# Designing a minibinder for a YbaB/EbfC protein

The target is a YbaB/EbfC DNA-binding family protein from Actinomycetes.

Target sequence: MVNVMGQTPEDAMRILQERIDEAQRQAQGARDFVEALQKARITGHDSRSEIEVEVNSDGRMVNIEIDEQALEGSASDLEQAIMEAYADAGNNMREFVRQRATECYGDKVGLMRGYLDNLDATLGSLGR

Starting binder: MTVEFKVKLYFLDSGEERTKIVRVPASSELEAENIRLIFMDQFRKAAEEDLSPGIEMTVEVTVN

A model of the two together, with the target as the first chain:
């Protein structure tokens, strides 16, 4: 009898419950990560620190601040500074996401690889 | 919203079935998807590593 060799139905249901309990513990990390992403606001700057761009975790620009010194150059110079600051904000958000994913998922971060790779590519494209 | 897992174990020699229903609250679609991936990984491990070969598992997932 197969169950005599390995498991009774009661043993099998207990084993299943132990896996459910472990999954519940891991789910808290997922909740923490999602909350961190929803709240995240990260800034970046151009090389002269005349432009500051703030992004959310989707890569949307949620704020921009322009120092008056940035207006002393050409429009082309200003445009480049803005795109630099946006790219910098994207890269800083990439680091934030990477750090929080490691903290929240630990060795289970591989389960999220597809999502994390997609987000990383989006954030790496900002300002380009 | 709630992620519901209906897990059925089939004991092939006896024809017996056992069912366990797990309902997990989620505050967003991203959280629900993460929960789905986490639980399905643990169910896969149960089937592959813990349960004897004479026990078959199916899992139905519903997000409400």
């Amino acid at each position: 009898m197969v169950n005599v060799m390995g498991q009774t139905p009661e043993d099998a249901m207990r084993i299943l419950q132990e896996r459910i309990d472990e999954a519940q513990r891991q789910a808290q990390g997922a909740r923490d990560f999602v909350e961190a992403l929803q709240k995240a606001r990260i800034t970046g700057h151009d090389s002269r620190s005349e432009i500051e761009v703030e992004v959310n975790s989707d890569g949307r620009m949620v704020n921009i601040e322009i120092d008056e010194q940035a207006l002393e150059g050409s429009a082309s110079d200003l445009e480049q500074a803005i795109m630099e600051a946006y790219a910098d904000a994207g890269n800083n958000m990439r680091e934030f996401v990477r750090q929080r994913a490691t903290e929240c998922y630990g060795d289970k971060v591989g389960l999220m690889r597809g999502y994390l790779d997609n987000l990383d590519a989006t954030l790496g494209s900002l300002g380009r | 919203m709630t992620v519901e897992f209906k897990v059925k174990l089939y004991f092939l020699d006896s024809g017996e079935e056992r069912t366990k229903i797990v309902r997990v609250p989620a505050s967003s679609e991203l959280e629900a998807e993460n929960i789905r991936l986490i639980f399905m990984d643990q169910f896969r491990k149960a089937a592959e590593e813990d349960l004897s070969p004479g026990i078959e598992m199916t899992v139905e997932v519903t997000v409400n």

All structures and binding effects here are model predictions, and experiments might show otherwise.

## Mutant 1

What happens when the binder carries valine in place of Leu37 and tyrosine in place of Phe39?

The pair is predicted to be neutral. Valine trades target Met112 for Leu111, while tyrosine keeps target Ala23 but loses Gln24. The starting binder remains the parent sequence.

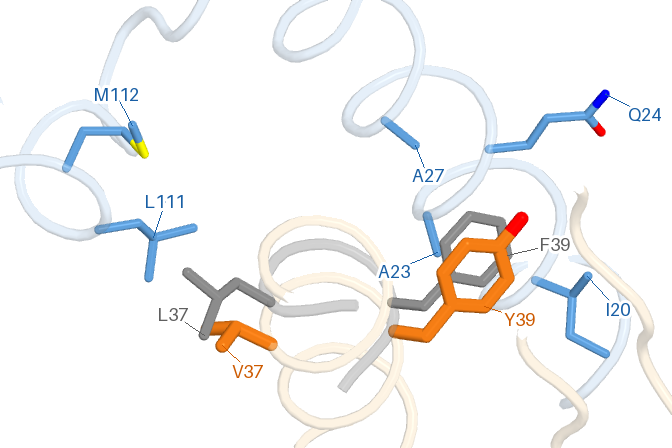
Tyr39 and Val37 near target Ala23, Gln24, Leu111 and Met112, with old side chains gray, new ones orange and target residues blue. Here and below, any dashes link polar atoms that lie close in one sampled model; the text counts only contacts that most of the models share.

## Mutant 2

How does the binder fare with aspartate in place of Ala46 and histidine in place of Leu51?

Predicted affinity holds steady, so neither is kept. Asp46 forms a salt bridge with target Arg19, but His51 gives up leucine's packing against target Ala12 and Ile15. Gain and loss may cancel.

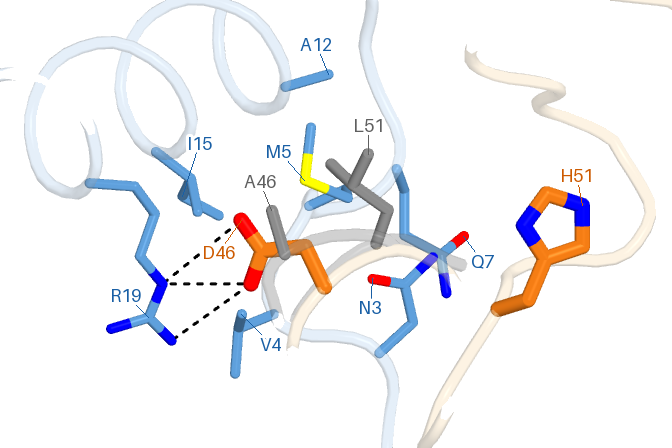
Asp46 and His51 with target Met5, Ala12, Ile15 and Arg19.

## Mutant 3

What follows from phenylalanine in place of Asn34 and glutamate in place of Asp50?

Predicted affinity rises, and this mutant becomes the parent sequence. On the binder's helix, Asn34 touches target Ala30 and Met112 and hydrogen-bonds to Tyr105. Phenylalanine gives up that bond but nestles against target Phe33, Val34, Met112 and Tyr115, a hydrophobic patch well suited to a ring. Glu50 repeats aspartate's contacts, so Phe34 is the likelier contributor, though it is not tested alone.

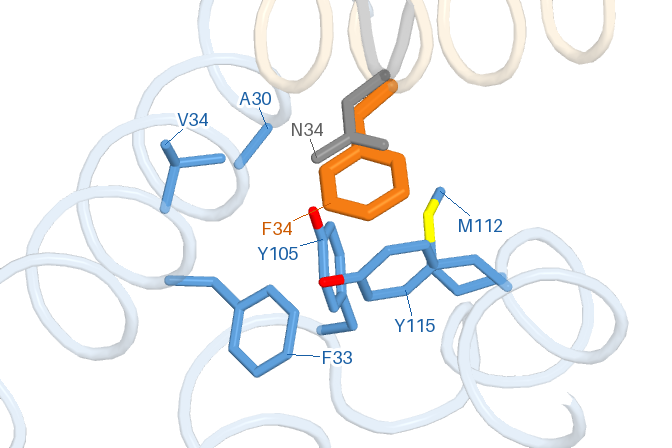
Phe34 replacing asparagine among target Phe33, Val34, Tyr105, Met112 and Tyr115.

## Mutant 4

What is the effect of leucine in place of Phe11 and tyrosine in place of Phe34?

This mutant is less likely to bind, by the model, and is dropped. Leu11, on the binder's first strand, keeps target Pro9 but loses Ala12. Tyr34 retains only target Met112, perhaps because its hydroxyl fits the hydrophobic patch poorly.

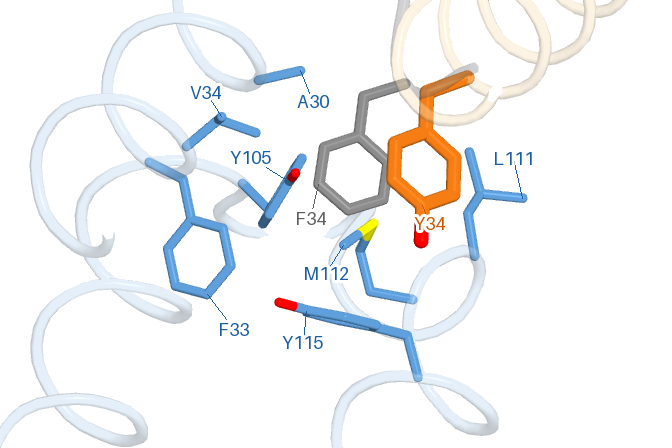
Tyr34 beside target Phe33, Val34, Met112 and Tyr115.

## Mutant 5

What about methionine in place of Leu30 and asparagine in place of Leu37?

Predicted affinity falls, and the parent sequence stands. Met30 holds target Val34 but loses Tyr115. Asn37 hydrogen-bonds to the backbone of target Leu111, which leucine only grazes, yet it puts a polar group beside a greasy surface. Either mutation could be responsible.

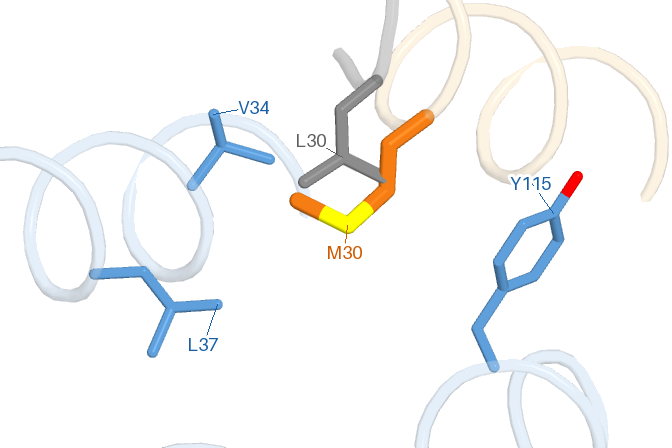
Met30 with target Val34, Leu37 and Tyr115.

## Mutant 6

How does the model treat glutamine in place of Ala46 and valine in place of Ile55?

It predicts a neutral result, and neither is adopted. Position 46 moves from target Arg19 to Ile15, Leu16 and a hydrogen bond with the Ala12 backbone. However, binder Leu51 loses its packing in that area, and the shorter Val55 scarcely reaches target Gln7.

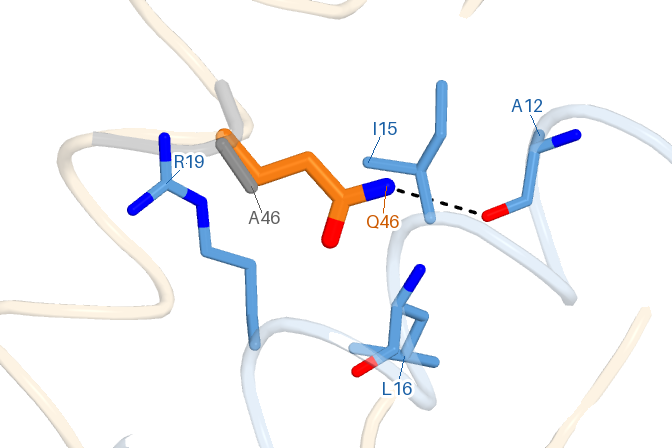
Gln46 near target Ala12, Ile15, Leu16 and Arg19.

## Mutant 7

What comes of methionine in place of both Phe11 and Glu50?

Predicted affinity barely moves, leaving the parent sequence unchanged. Met50 exchanges a salt bridge to target Arg19 and a backbone hydrogen bond to Gln7 for packing on Ala12 and Leu16. Binder Glu49 picks up Arg19, possibly compensating. Met11 loses target Ala12 just as Leu11 does, which suggests that Tyr34 is the larger problem in mutant 4.

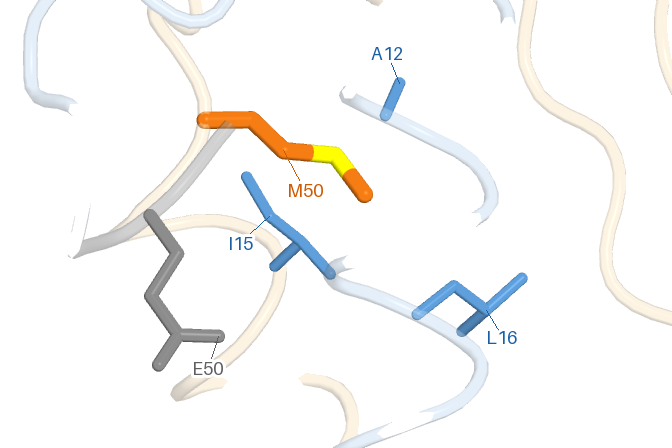
Met50 with target Ala12, Ile15 and Leu16, the old binder laid onto the new pose.

## Mutant 8

What results from proline in place of Glu33 and leucine in place of Phe34?

The combination is predicted to be deleterious and is discarded. Pro33 reaches target Tyr115, where glutamate has no lasting contact, but proline can strain a helix. Leu34 gains target Ala30 and loses Val34, and may fill the patch less fully than a ring.

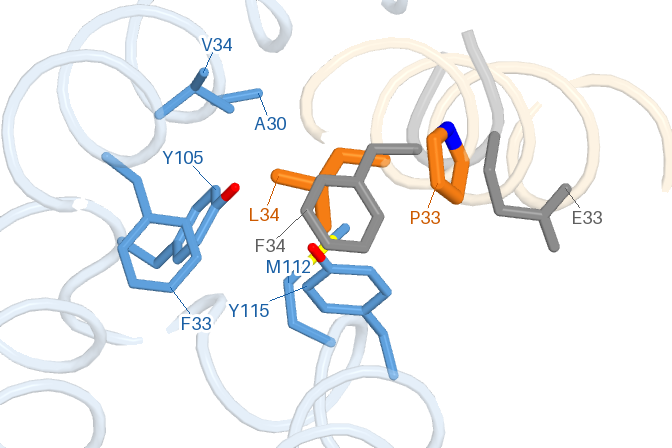
Leu34 and Pro33 near target Ala30, Phe33, Val34, Met112 and Tyr115.

## Mutant 9

How does binding respond to valine in place of Glu31 and tyrosine in place of Phe39?

By the model, it is about as likely as before, so the parent sequence stays. Val31 loses the salt bridge to target Arg31, and Tyr39 loses target Ile20 and Gln24 while keeping Ala23. Those contacts seem dispensable here.

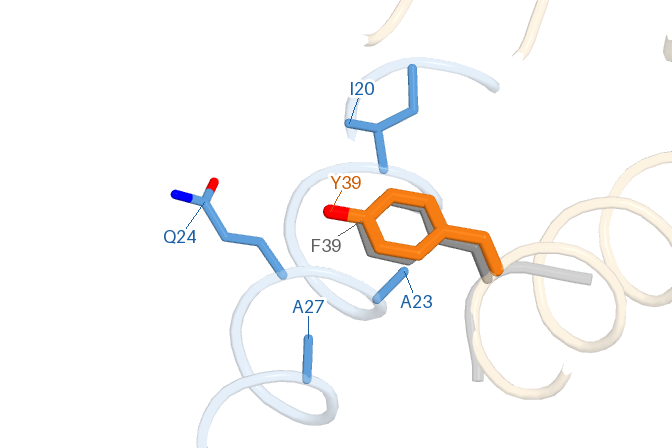
Tyr39 facing target Ile20, Ala23, Gln24 and Ala27.

## Mutant 10

What happens with tryptophan in place of Arg18 and leucine in place of Phe39?

Predicted affinity falls, and both are set aside. Trp18, on the second strand, touches target Pro9 and Met13 as arginine does. Leu39 keeps only target Ala23, but so does the tolerated tyrosine, so these contacts do not explain the decline.

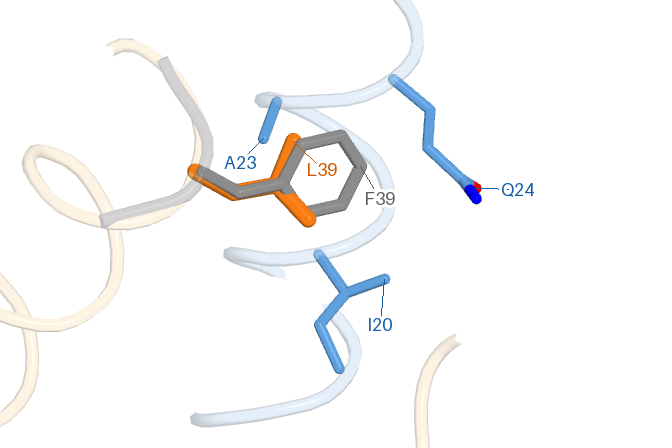
Leu39 with target Ile20, Ala23 and Gln24.

## Mutant 11

Where do isoleucine in place of Leu37 and glutamate in place of Gln42 leave the binder?

Together they are predicted to be beneficial, and both enter the parent sequence. Ile37 packs against target Leu111 and Met112, whereas leucine only brushes Leu111. Gln42 hydrogen-bonds to target Arg19; glutamate instead forms salt bridges with both Arg19 and Lys108 and a hydrogen bond with Gln26. The flanking positive charges plausibly outweigh repulsion from nearby target Glu22, although the gain cannot be divided between the mutations.

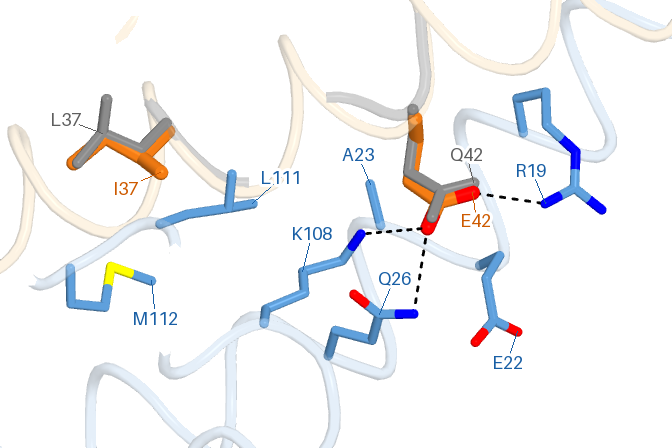
Glu42 and Ile37 with target Arg19, Glu22, Gln26, Lys108, Leu111 and Met112.

## Mutant 12

What does tyrosine in place of both Ile38 and Lys45 do?

The model makes this mutant less likely to bind, and it is not kept. Ile38 spans target Ala23 and Gln26 on one side and Tyr105, Lys108 and Met112 on the other. Tyrosine leans toward the second group, adding Leu111 and a bond to the Lys108 backbone, but abandons the first. Tyr45 removes a like charge near target Lys108, which apparently does not compensate.

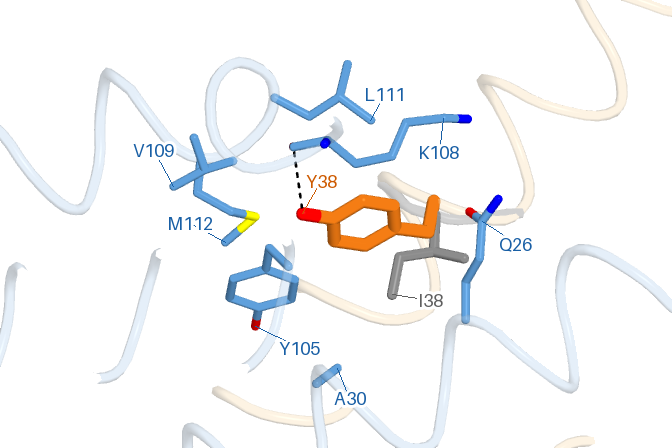
Tyr38 among target Gln26, Tyr105, Lys108, Leu111 and Met112.

## Mutant 13

What is the outcome with tryptophan in place of both Ile38 and Pro53?

Predicted affinity falls sharply, so the parent sequence is retained. Trp38 loses target Ala23 and Met112, and binder Glu42 loses its packing on target Arg19 and Glu22 and its bond to Gln26. The bulky ring may disturb the fit around it. In the binder's loop, Trp53 hardly touches target Met5, against which proline rests, and may share the blame.

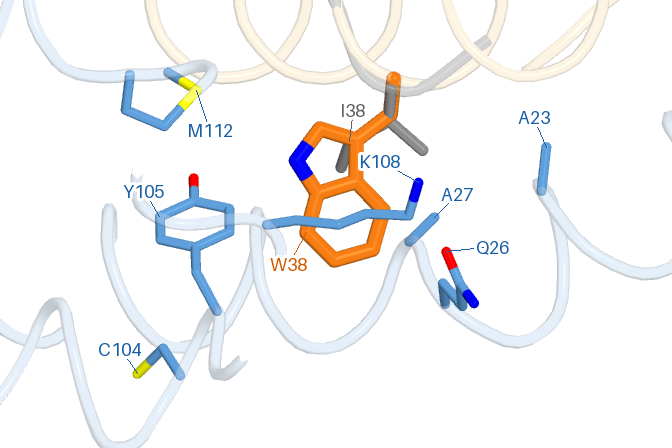
Trp38 with target Ala23, Gln26, Tyr105, Lys108 and Met112.

## Mutant 14

What changes with tyrosine in place of Glu50 and isoleucine in place of Leu51?

The pair is predicted to be neutral and is not carried forward. Tyr50 loses the salt bridge but still lies against target Ile15 and Arg19, and adds Val2. Ile51 keeps target Ile15 without Ala12. Position 50 again appears not to need a charge.

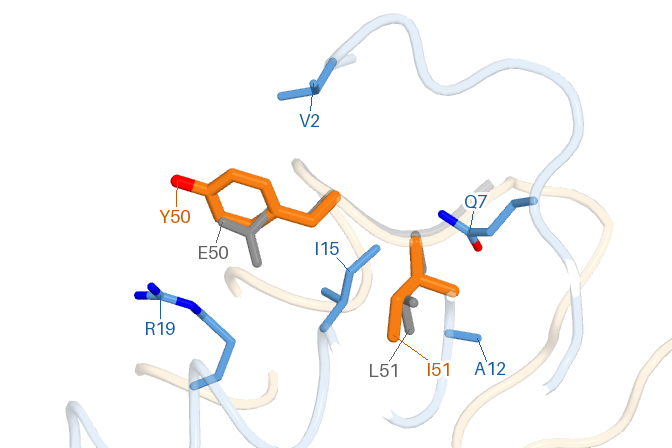
Tyr50 and Ile51 near target Val2, Gln7, Ala12, Ile15 and Arg19.

## Mutant 15

How do arginine in place of Lys20 and glutamate in place of Ile38 fare?

They are predicted to be deleterious, and neither is kept. Arg20 preserves the hydrogen bond to target Gln17 while trading Ile20 for Met13. Glu38 bonds to the backbone of target Ala27 but loses Ala23, Tyr105 and Lys108. A charge probably suits this enclosed position poorly, though Arg20 may also contribute.

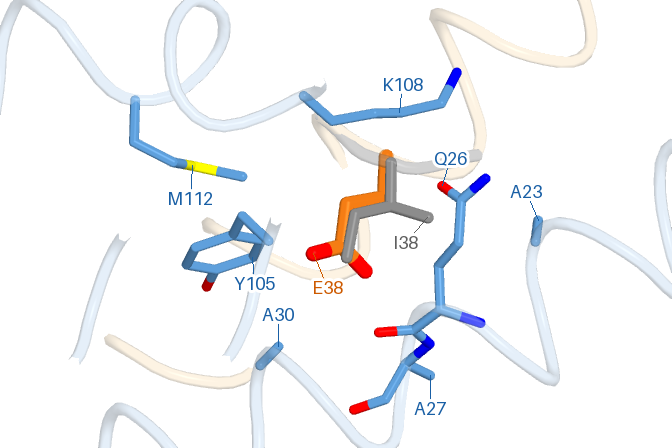
Glu38 with target Ala23, Gln26, Ala27, Tyr105, Lys108 and Met112.

## Mutant 16

What follows from aspartate in place of Glu42 and leucine in place of Met57?

Predicted affinity is essentially unchanged, and the parent sequence stays. The shorter Asp42 loses the hydrogen bond to target Gln26 yet keeps both salt bridges, suggesting that charge matters more than reach. Position 57 only skims target Leu16 either way.

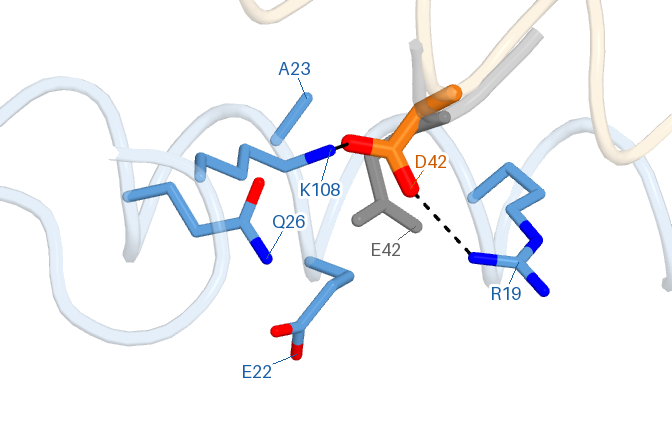
Asp42 with target Arg19, Glu22, Gln26 and Lys108.

## What the target wants from a binder

The best design is mutant 11, which carries Phe34, Ile37, Glu42 and Glu50. By the model, it is far more likely to bind than the starting binder, and its interface is predicted with confidence.

Final binder: MTVEFKVKLYFLDSGEERTKIVRVPASSELEAEFIRIIFMDEFRKAAEEELSPGIEMTVEVTVN

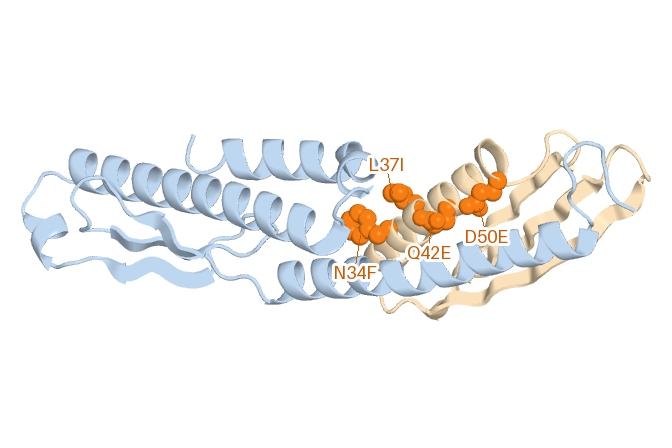
The final complex, with the target pale blue, the binder pale orange and side chains that differ from the start as orange spheres.

The predictions favor a binder helix with phenylalanine at 34 against target Phe33, Val34, Met112 and Tyr115, and isoleucine at 37 against Leu111 and Met112. They also favor a compact hydrophobic isoleucine at 38, and an acid at 42 between target Arg19 and Lys108. Binder Val7, Leu9, Val22 and Phe43, never varied, cover the hydrophobic stretch from target Ala12 to Ile20. Binder positions 31, 46, 50 and 51 appear more tolerant.

The predictions argue against large rings or a charge at 38, tyrosine or leucine at 34, and asparagine at 37. Because every mutation comes with a partner, these preferences are inferences, best supported at 34 and 38, where several different replacements all accompany lower predicted affinity.